Engineer: The target is a bacterial gamma-butyrobetaine hydroxylase-like N-terminal domain-containing protein.

Target sequence: MTENNFALFPNSLKKQGDDSLFIDWNDGHQGILGWKHLRGNCPCATCRDERDKPANPFHILKPSELVQPAPTSLVPVGHYAYRIVWNDGHDSGIYTLESLRALCQCQECIAKKTTT

Starting minibinder sequence: SKRIKLEDLSPEQRAIFLRILNIYYNAMIFNNPDGKITEEQYDEAMEKASDRFEELGFPYKHN

A model of the two together, with the target as the first chain:
Amino acid sequence: MTENNFALFPNSLKKQGDDSLFIDWNDGHQGILGWKHLRGNCPCATCRDERDKPANPFHILKPSELVQPAPTSLVPVGHYAYRIVWNDGHDSGIYTLESLRALCQCQECIAKKTTT
Amino acid sequence: SKRIKLEDLSPEQRAIFLRILNIYYNAMIFNNPDGKITEEQYDEAMEKASDRFEELGFPYKHN
Repeated sequence: MTENNFALFPNSLKKQGDDSLFIDWNDGHQGILGWKHLRGNCPCATCRDERDKPANPFHILKPSELVQPAPTSLVPVGHYAYRIVWNDGHDSGIYTLESLRALCQCQECIAKKTTT
Repeated sequence: SKRIKLEDLSPEQRAIFLRILNIYYNAMIFNNPDGKITEEQYDEAMEKASDRFEELGFPYKHN
């Protein structure tokens, strides 16, 4: 077994409309992921900590929470991930290829999540 | 790092290198509004992919 081998990878990545990422995976799966979904599931420590906090009925929305998330760029990280630079200035989330596959919102993936 | 010649790689190493190149190439295409890159940008992708491939510990002089 090689440590750096034949992991899942995208043949291509492109914007689909104004709100989604389309991925053509090397196993034939055609993935779609909303930018809002990706931003809300940012894997960085800060974003994970925010998701784990109890609800605060007195919260004040940040300006970034009022704007539809959109990428400004993708930055390769090693051989297994992309860092997404967001339009709100956030850039600390490193999305592994496996996490992008797990976050897929295509019709097939949504159906699997709702039939359990 | 210098450019890696595909002809110097084993089939397994070539597959790994092309996967790395694919990751860099996809990012450059995605970041470019017209979905095209220049020859200079392609050369940059090759150079970065070569650097990342060497970091994996697959020197072609590997004993």

Analyst: All structures and binding outcomes here are computed predictions, not measurements.

Engineer: The first variant changes binder tyrosine 24 to histidine, phenylalanine 30 to leucine, phenylalanine 53 to leucine and leucine 56 to valine. In the first helix, Tyr24 touches target Pro76, and Phe30 nestles among target Leu13, Lys14, Lys15, Trp35, Pro71 and Leu74. In the second, Leu56 meets target His79, while Phe53 has no lasting contact. How does it stack up against the start?

Analyst: Behind it in predicted binding. His24 keeps its contact, but Val56 loses target His79, and Leu30 gives up target Trp35 and Pro71 while gaining Leu21. The smaller side chains probably fill these sites less well, though no swap is isolated.

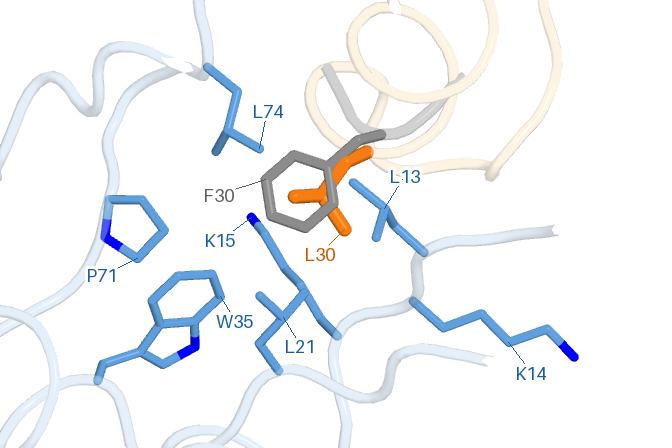
Binder phenylalanine 30 (gray) to leucine (orange), with target residues in blue, including Leu13, Leu21, Trp35 and Pro71. The close-ups each come from a single predicted structure, whose polar contacts are dashed; the description keeps to bonds found in a majority of the models.

Engineer: Take isoleucine 20 to methionine, tyrosine 25 to isoleucine, arginine 52 to glutamate and histidine 62 to glycine. Ile20 rests on target His79, Arg52 grazes target Gly78, and the others lack steady contacts. Is this variant worse at binding?

Analyst: No, the predictions are comparable, so the start remains the parent sequence. Met20 still meets target His79 and Glu52 settles against Gly78, suggesting much the same fit.

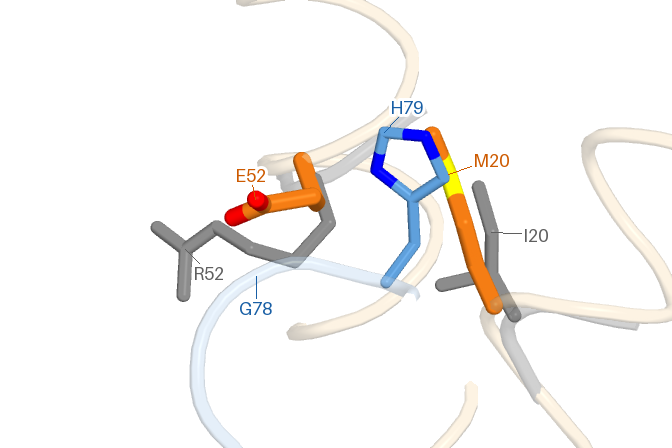
Arginine 52 to glutamate and isoleucine 20 to methionine, beside target Gly78 and His79.

Engineer: Binder Asn22, in the first helix, touches target Phe9. Does changing asparagine 22 to arginine, with arginine 52 to proline beside target Gly78, make the binder stick better?

Analyst: Yes, predicted binding improves, and this becomes the parent sequence. Arg22 reaches target Phe9 and Asn11, Pro52 lies against target Gly78 and His79, and binder Arg19 gains a hydrogen bond to the target's Phe6 backbone. Arginine's reach, proline's compact ring or both could be responsible.

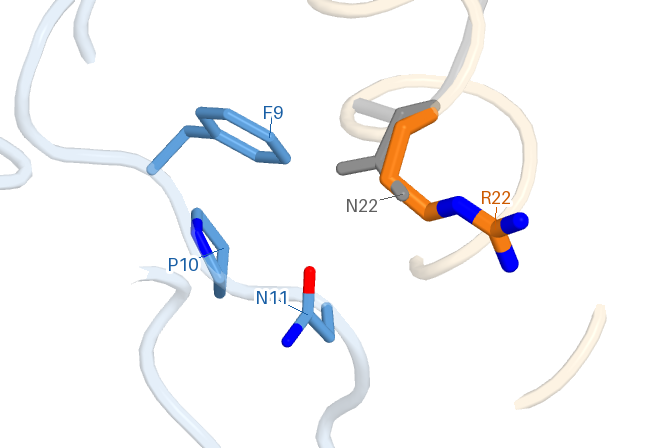
Asparagine 22 to arginine, beside target Phe9, Pro10 and Asn11.

Engineer: Now isoleucine 16 to valine, arginine 22 to lysine, phenylalanine 30 to leucine and leucine 56 to aspartate. Ile16 touches target Phe6, Leu56 touches target Phe6 and His79, and the others sit as described. Tell me whether these swaps affect binding.

Analyst: They seem to: predicted binding weakens sharply. Val16 and Asp56 lose their contacts, Lys22 loses target Asn11, and Leu30 again misses target Trp35 and Pro71. Binder Pro52 also disengages. Shrinking hydrophobic side chains and putting a charge near target Phe6 probably both hurt.

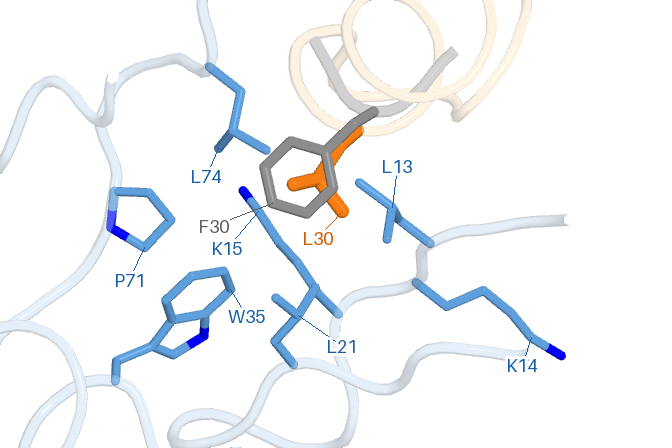
Phenylalanine 30 to leucine, among target Leu13, Trp35, Pro71 and Leu74.

Engineer: Binder Arg14 is in the first helix, with no stable target contact. Would changing arginine 14 to glutamine make binding weaker or stronger?

Analyst: Weaker, the prediction suggests. Gln14 makes no contact either, yet binder Ile16 and Arg19 stop packing against target Phe6, and Pro52 leaves target His79. The effect looks indirect, and the contacts don't reveal its cause.

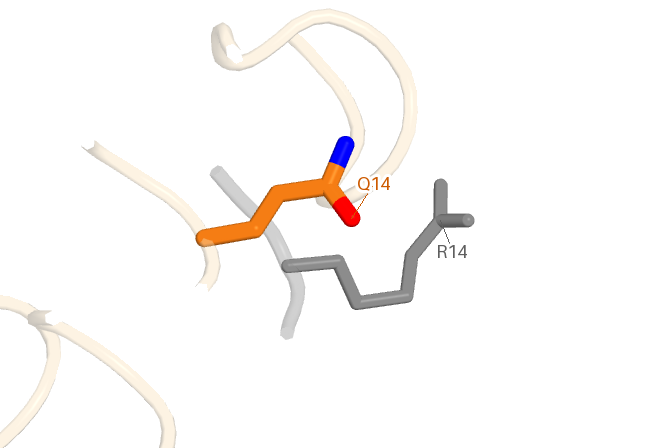
Arginine 14 to glutamine, with no target residue close enough to show.

Engineer: The binder's terminal Asn63 also lies off the interface. Will changing asparagine 63 to aspartate let it engage more strongly?

Analyst: No, about as strongly in the model, so the swap isn't kept. Asp63 finds no target partner, which probably leaves its charge little to act on.

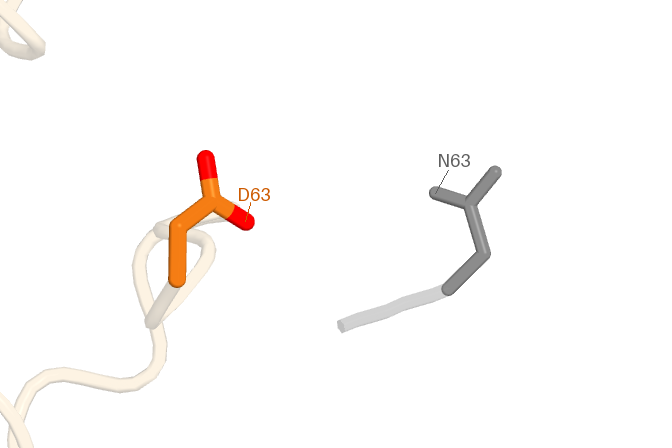
Asparagine 63 to aspartate, with the old binder overlaid on the new pose and no target residue nearby.

Engineer: Asn26, in the binder's first helix, hydrogen-bonds to the target's Pro10 backbone and touches Ser12 and Leu13. How does asparagine 26 to threonine compare with the parent sequence?

Analyst: Roughly level in predicted binding, so Asn26 stays. Thr26 keeps target Leu13 and hydrogen-bonds to Tyr82 instead, while binder Ile23 gains target Leu97. One polar contact may compensate for the other.

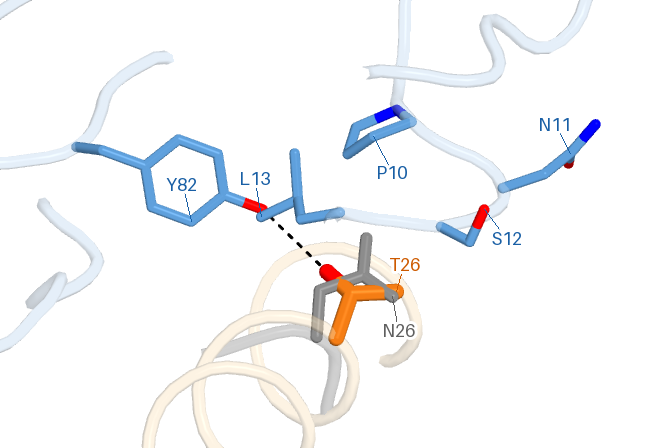
Asparagine 26 to threonine, near target Pro10, Leu13 and Tyr82.

Engineer: Consider arginine 22 to asparagine and proline 52 to glutamate. Arg22 touches target Phe9 and Asn11, and Pro52 touches target Gly78 and His79. Is this variant worse?

Analyst: Yes, it is predicted to bind worse. Asn22 keeps only target Phe9, while Glu52 touches target Gly78 and hydrogen-bonds to His79. That bond apparently cannot replace the lost packing, though the two swaps' effects remain entangled.

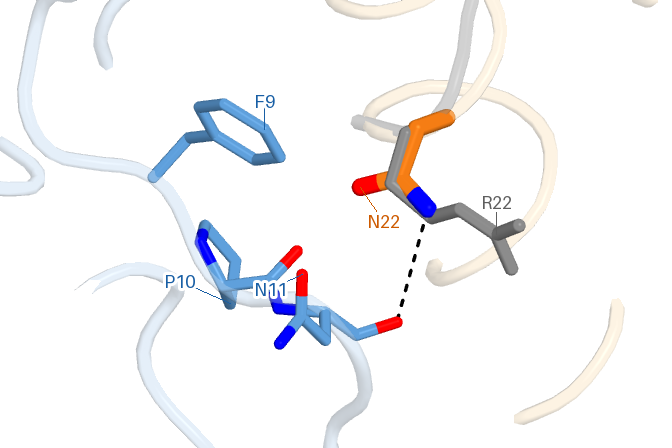
Arginine 22 to asparagine, beside target Phe9, Pro10 and Asn11.

Engineer: Binder Ile23, in the first helix, touches target His79 and Tyr82, and its backbone hydrogen-bonds to the latter. Leu56 covers target Phe6 and His79. Does isoleucine 23 to phenylalanine with leucine 56 to lysine improve binding?

Analyst: No, computed binding gets worse. Phe23 keeps the bond and spreads onto more of the target, including Phe9, Pro76 and Leu97, but Lys56 disengages and Pro52 loses target Gly78. The ring may crowd the interface, or lysine may suit the aromatic patch poorly.

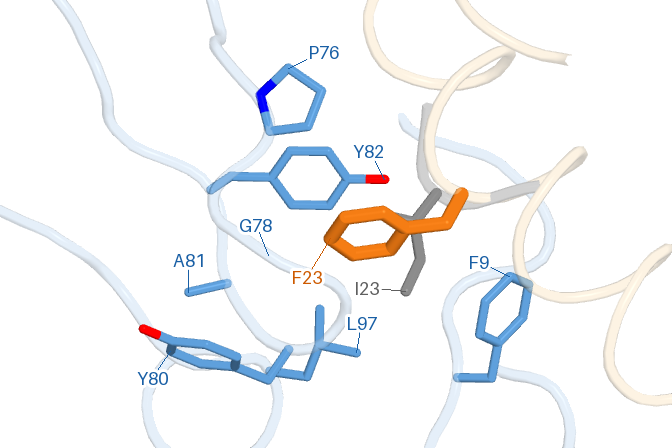
Isoleucine 23 to phenylalanine, among target Phe9, Pro76, Tyr82 and Leu97.

Engineer: Binder Arg19, also in the first helix, lies against target Phe6 and Phe9 and bonds to the Phe6 backbone. Tell me whether arginine 19 to lysine affects binding.

Analyst: It doesn't appear to in the predictions, and the parent sequence stands. Lys19 loses the hydrogen bond but touches both rings, suggesting that the hydrocarbon part of the side chain matters more.

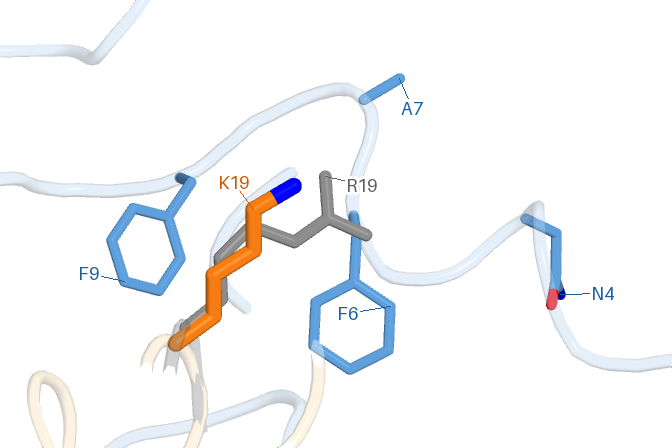
Arginine 19 to lysine, near target Phe6 and Phe9.

Engineer: Pair arginine 19 to lysine with tyrosine 24 to tryptophan. Tyr24 touches target Pro76 and hydrogen-bonds to the Gly78 backbone. Would that bind weaker or stronger?

Analyst: Weaker is the expectation. Lys19 behaves as before, and Trp24 keeps target Pro76 but loses the bond. Since the lysine swap alone is neutral, tryptophan is the likely cause, perhaps because it lacks tyrosine's hydroxyl.

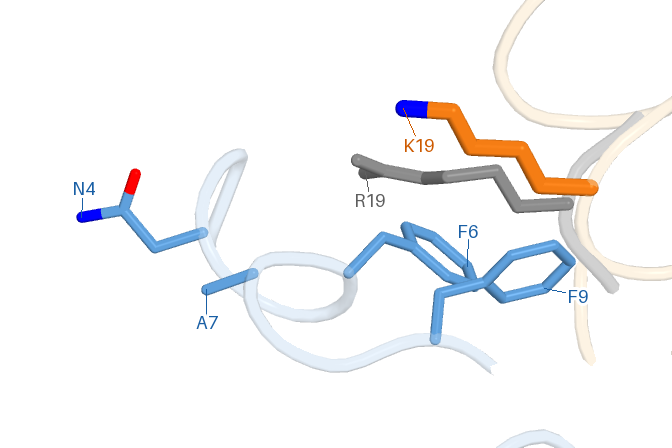
Arginine 19 to lysine, beside target Asn4, Phe6, Ala7 and Phe9.

Engineer: At the same pair of target rings, will arginine 19 to isoleucine let the binder engage more strongly?

Analyst: Yes, more strongly as modelled, and this becomes the parent sequence. Ile19 touches target Phe6 and Phe9 without the hydrogen bond, while binder Arg22 leaves Phe9. A branched, uncharged side chain probably suits these rings better than arginine or lysine does.

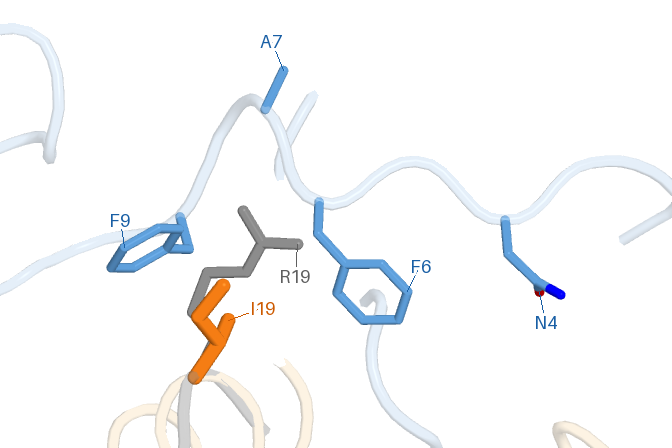
Arginine 19 to isoleucine, near target Phe6 and Phe9.

Engineer: Next are aspartate 8 to glutamate and asparagine 63 to aspartate in the binder's loops, plus glutamate 12 to lysine and tyrosine 25 to isoleucine in its first helix. None of the old residues holds a target contact. Where does this variant stand?

Analyst: Ahead in predicted binding, so all four swaps enter the parent sequence. Lys12 just brushes target Thr2 and the rest stay off the interface, so the contacts don't explain the gain.

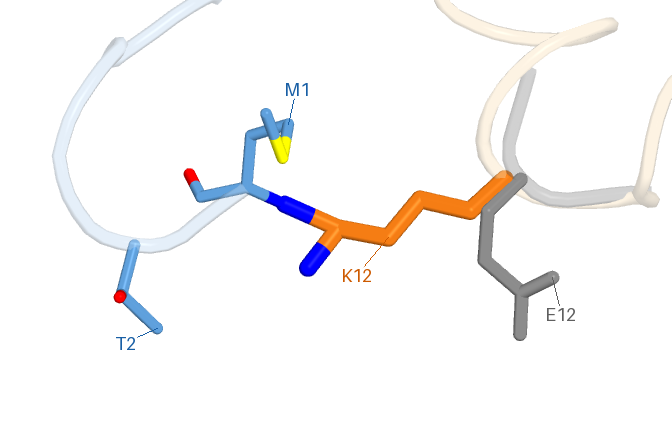
Glutamate 12 to lysine, near target Met1 and Thr2.

Engineer: Take lysine 12 to methionine and isoleucine 23 to phenylalanine. Lys12 skims target Thr2, and Ile23 still meets target His79 and Tyr82. Is binding worse?

Analyst: Yes, it is predicted to be. Met12 makes no contact. Phe23 adds target Pro10, Pro76, Ala81 and Leu97, but binder Asn26 loses a hydrogen bond to target Tyr82 that it has in this parent sequence. Both Phe23 variants fall behind, hinting at excess bulk, though neither isolates it.

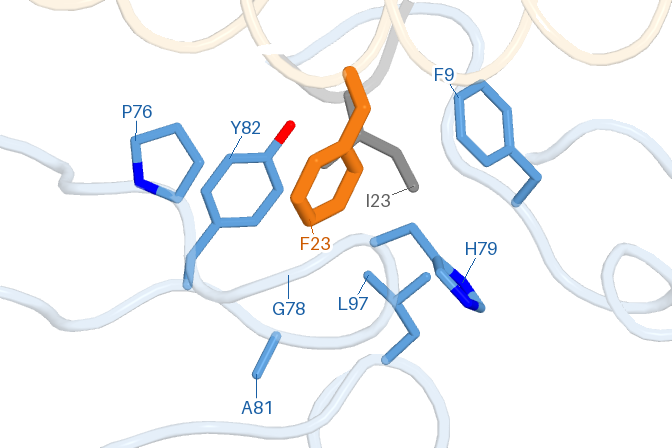
Isoleucine 23 to phenylalanine, among target Pro76, His79, Tyr82 and Leu97.

Engineer: Now isoleucine 4 to valine, lysine 12 to glutamate, asparagine 26 to leucine and phenylalanine 58 to leucine. Asn26 bonds to target Pro10 and Tyr82, Lys12 grazes target Thr2, and binder loop residues Ile4 and Phe58 lack steady contacts. Tell me whether binding changes.

Analyst: It seems to: modelled binding is far weaker. Of the new residues, only Leu26 touches the target, along Pro10 through Leu13, and it forms neither bond. The binder shifts, and its Ile16, Ile19 and Ile20 all leave target Phe6. Losing a polar anchor is a plausible cause, though the other swaps may contribute.

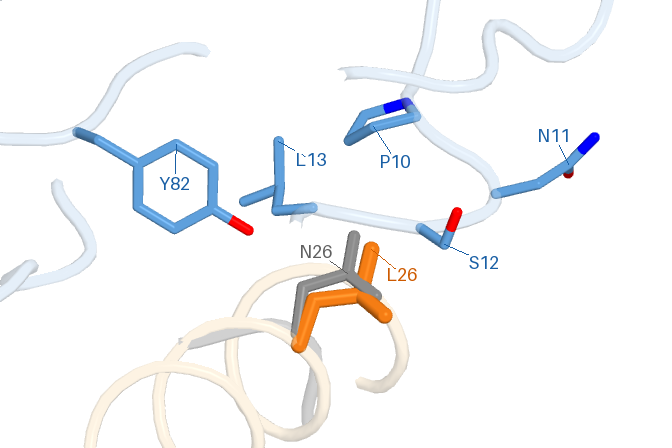
Asparagine 26 to leucine, beside target Pro10 through Leu13 and Tyr82.

Engineer: With Asn26 making those same bonds, would asparagine 26 to proline alone bind weaker or stronger?

Analyst: Much weaker, by prediction. Pro26 touches only target Leu13, and the binder shifts again, with Ile16 and Ile19 coming off target Phe6. Proline cannot donate hydrogen bonds and probably distorts this helix too.

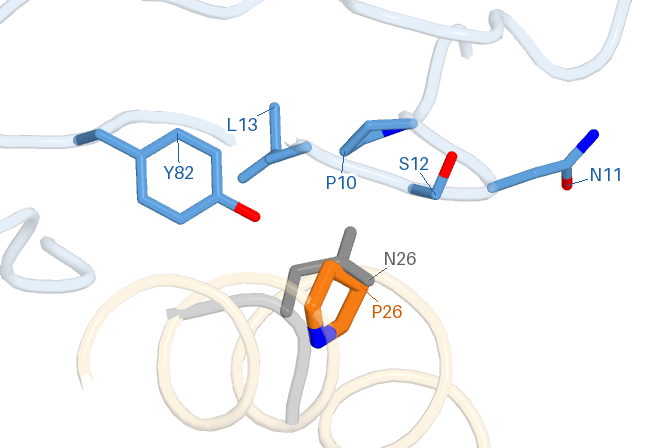
Asparagine 26 to proline, near target Pro10, Leu13 and Tyr82.

Engineer: Which design comes out best overall?

Analyst: The one carrying Glu8, Lys12, Ile19, Arg22, Ile25, Pro52 and Asp63. It is predicted to bind far better than the start, with a confidently modelled interface.

Final sequence: SKRIKLEELSPKQRAIFLIILRIYINAMIFNNPDGKITEEQYDEAMEKASDPFEELGFPYKHD

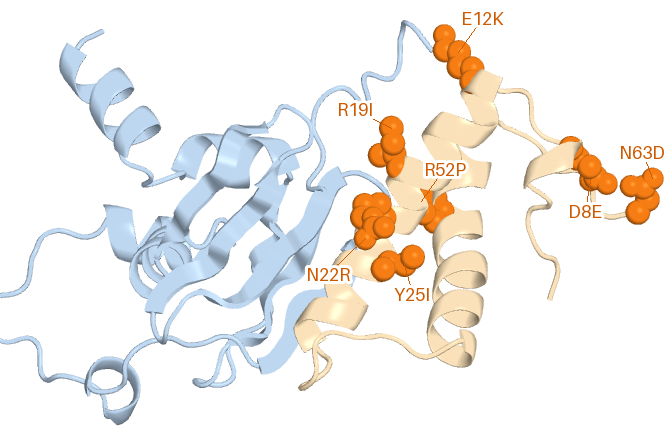
The final complex, with the target pale blue, the binder pale orange and side chains that differ from the start as orange spheres.

Engineer: What does this target want from a binder?

Analyst: The predictions favor a helix that combines hydrophobic packing with hydrogen bonds to the target's backbone. Binder Ile16, Ile19 and Ile20, helped by Leu56, gather around target Phe6, with Ile19 also covering Phe9. Binder Ile23 and Ala27 fit against target Tyr82, and the aromatic Phe30 reaches target Trp35 and Pro71.

For polar anchors, they favor Tyr24 bonding to target Gly78 and a small hydrogen-bonding residue at 26, either asparagine or threonine. Binder Asn31 bonds to target Leu74, though no variant tests it. Binder Arg22 and Pro52 are favored as a pair.

They disfavor proline at binder position 26, glutamine at 14 and probably tryptophan at 24. Less certainly, since these appear only alongside other swaps, they disfavor leucine at 26 or 30, phenylalanine at 23, and smaller or charged residues at 56.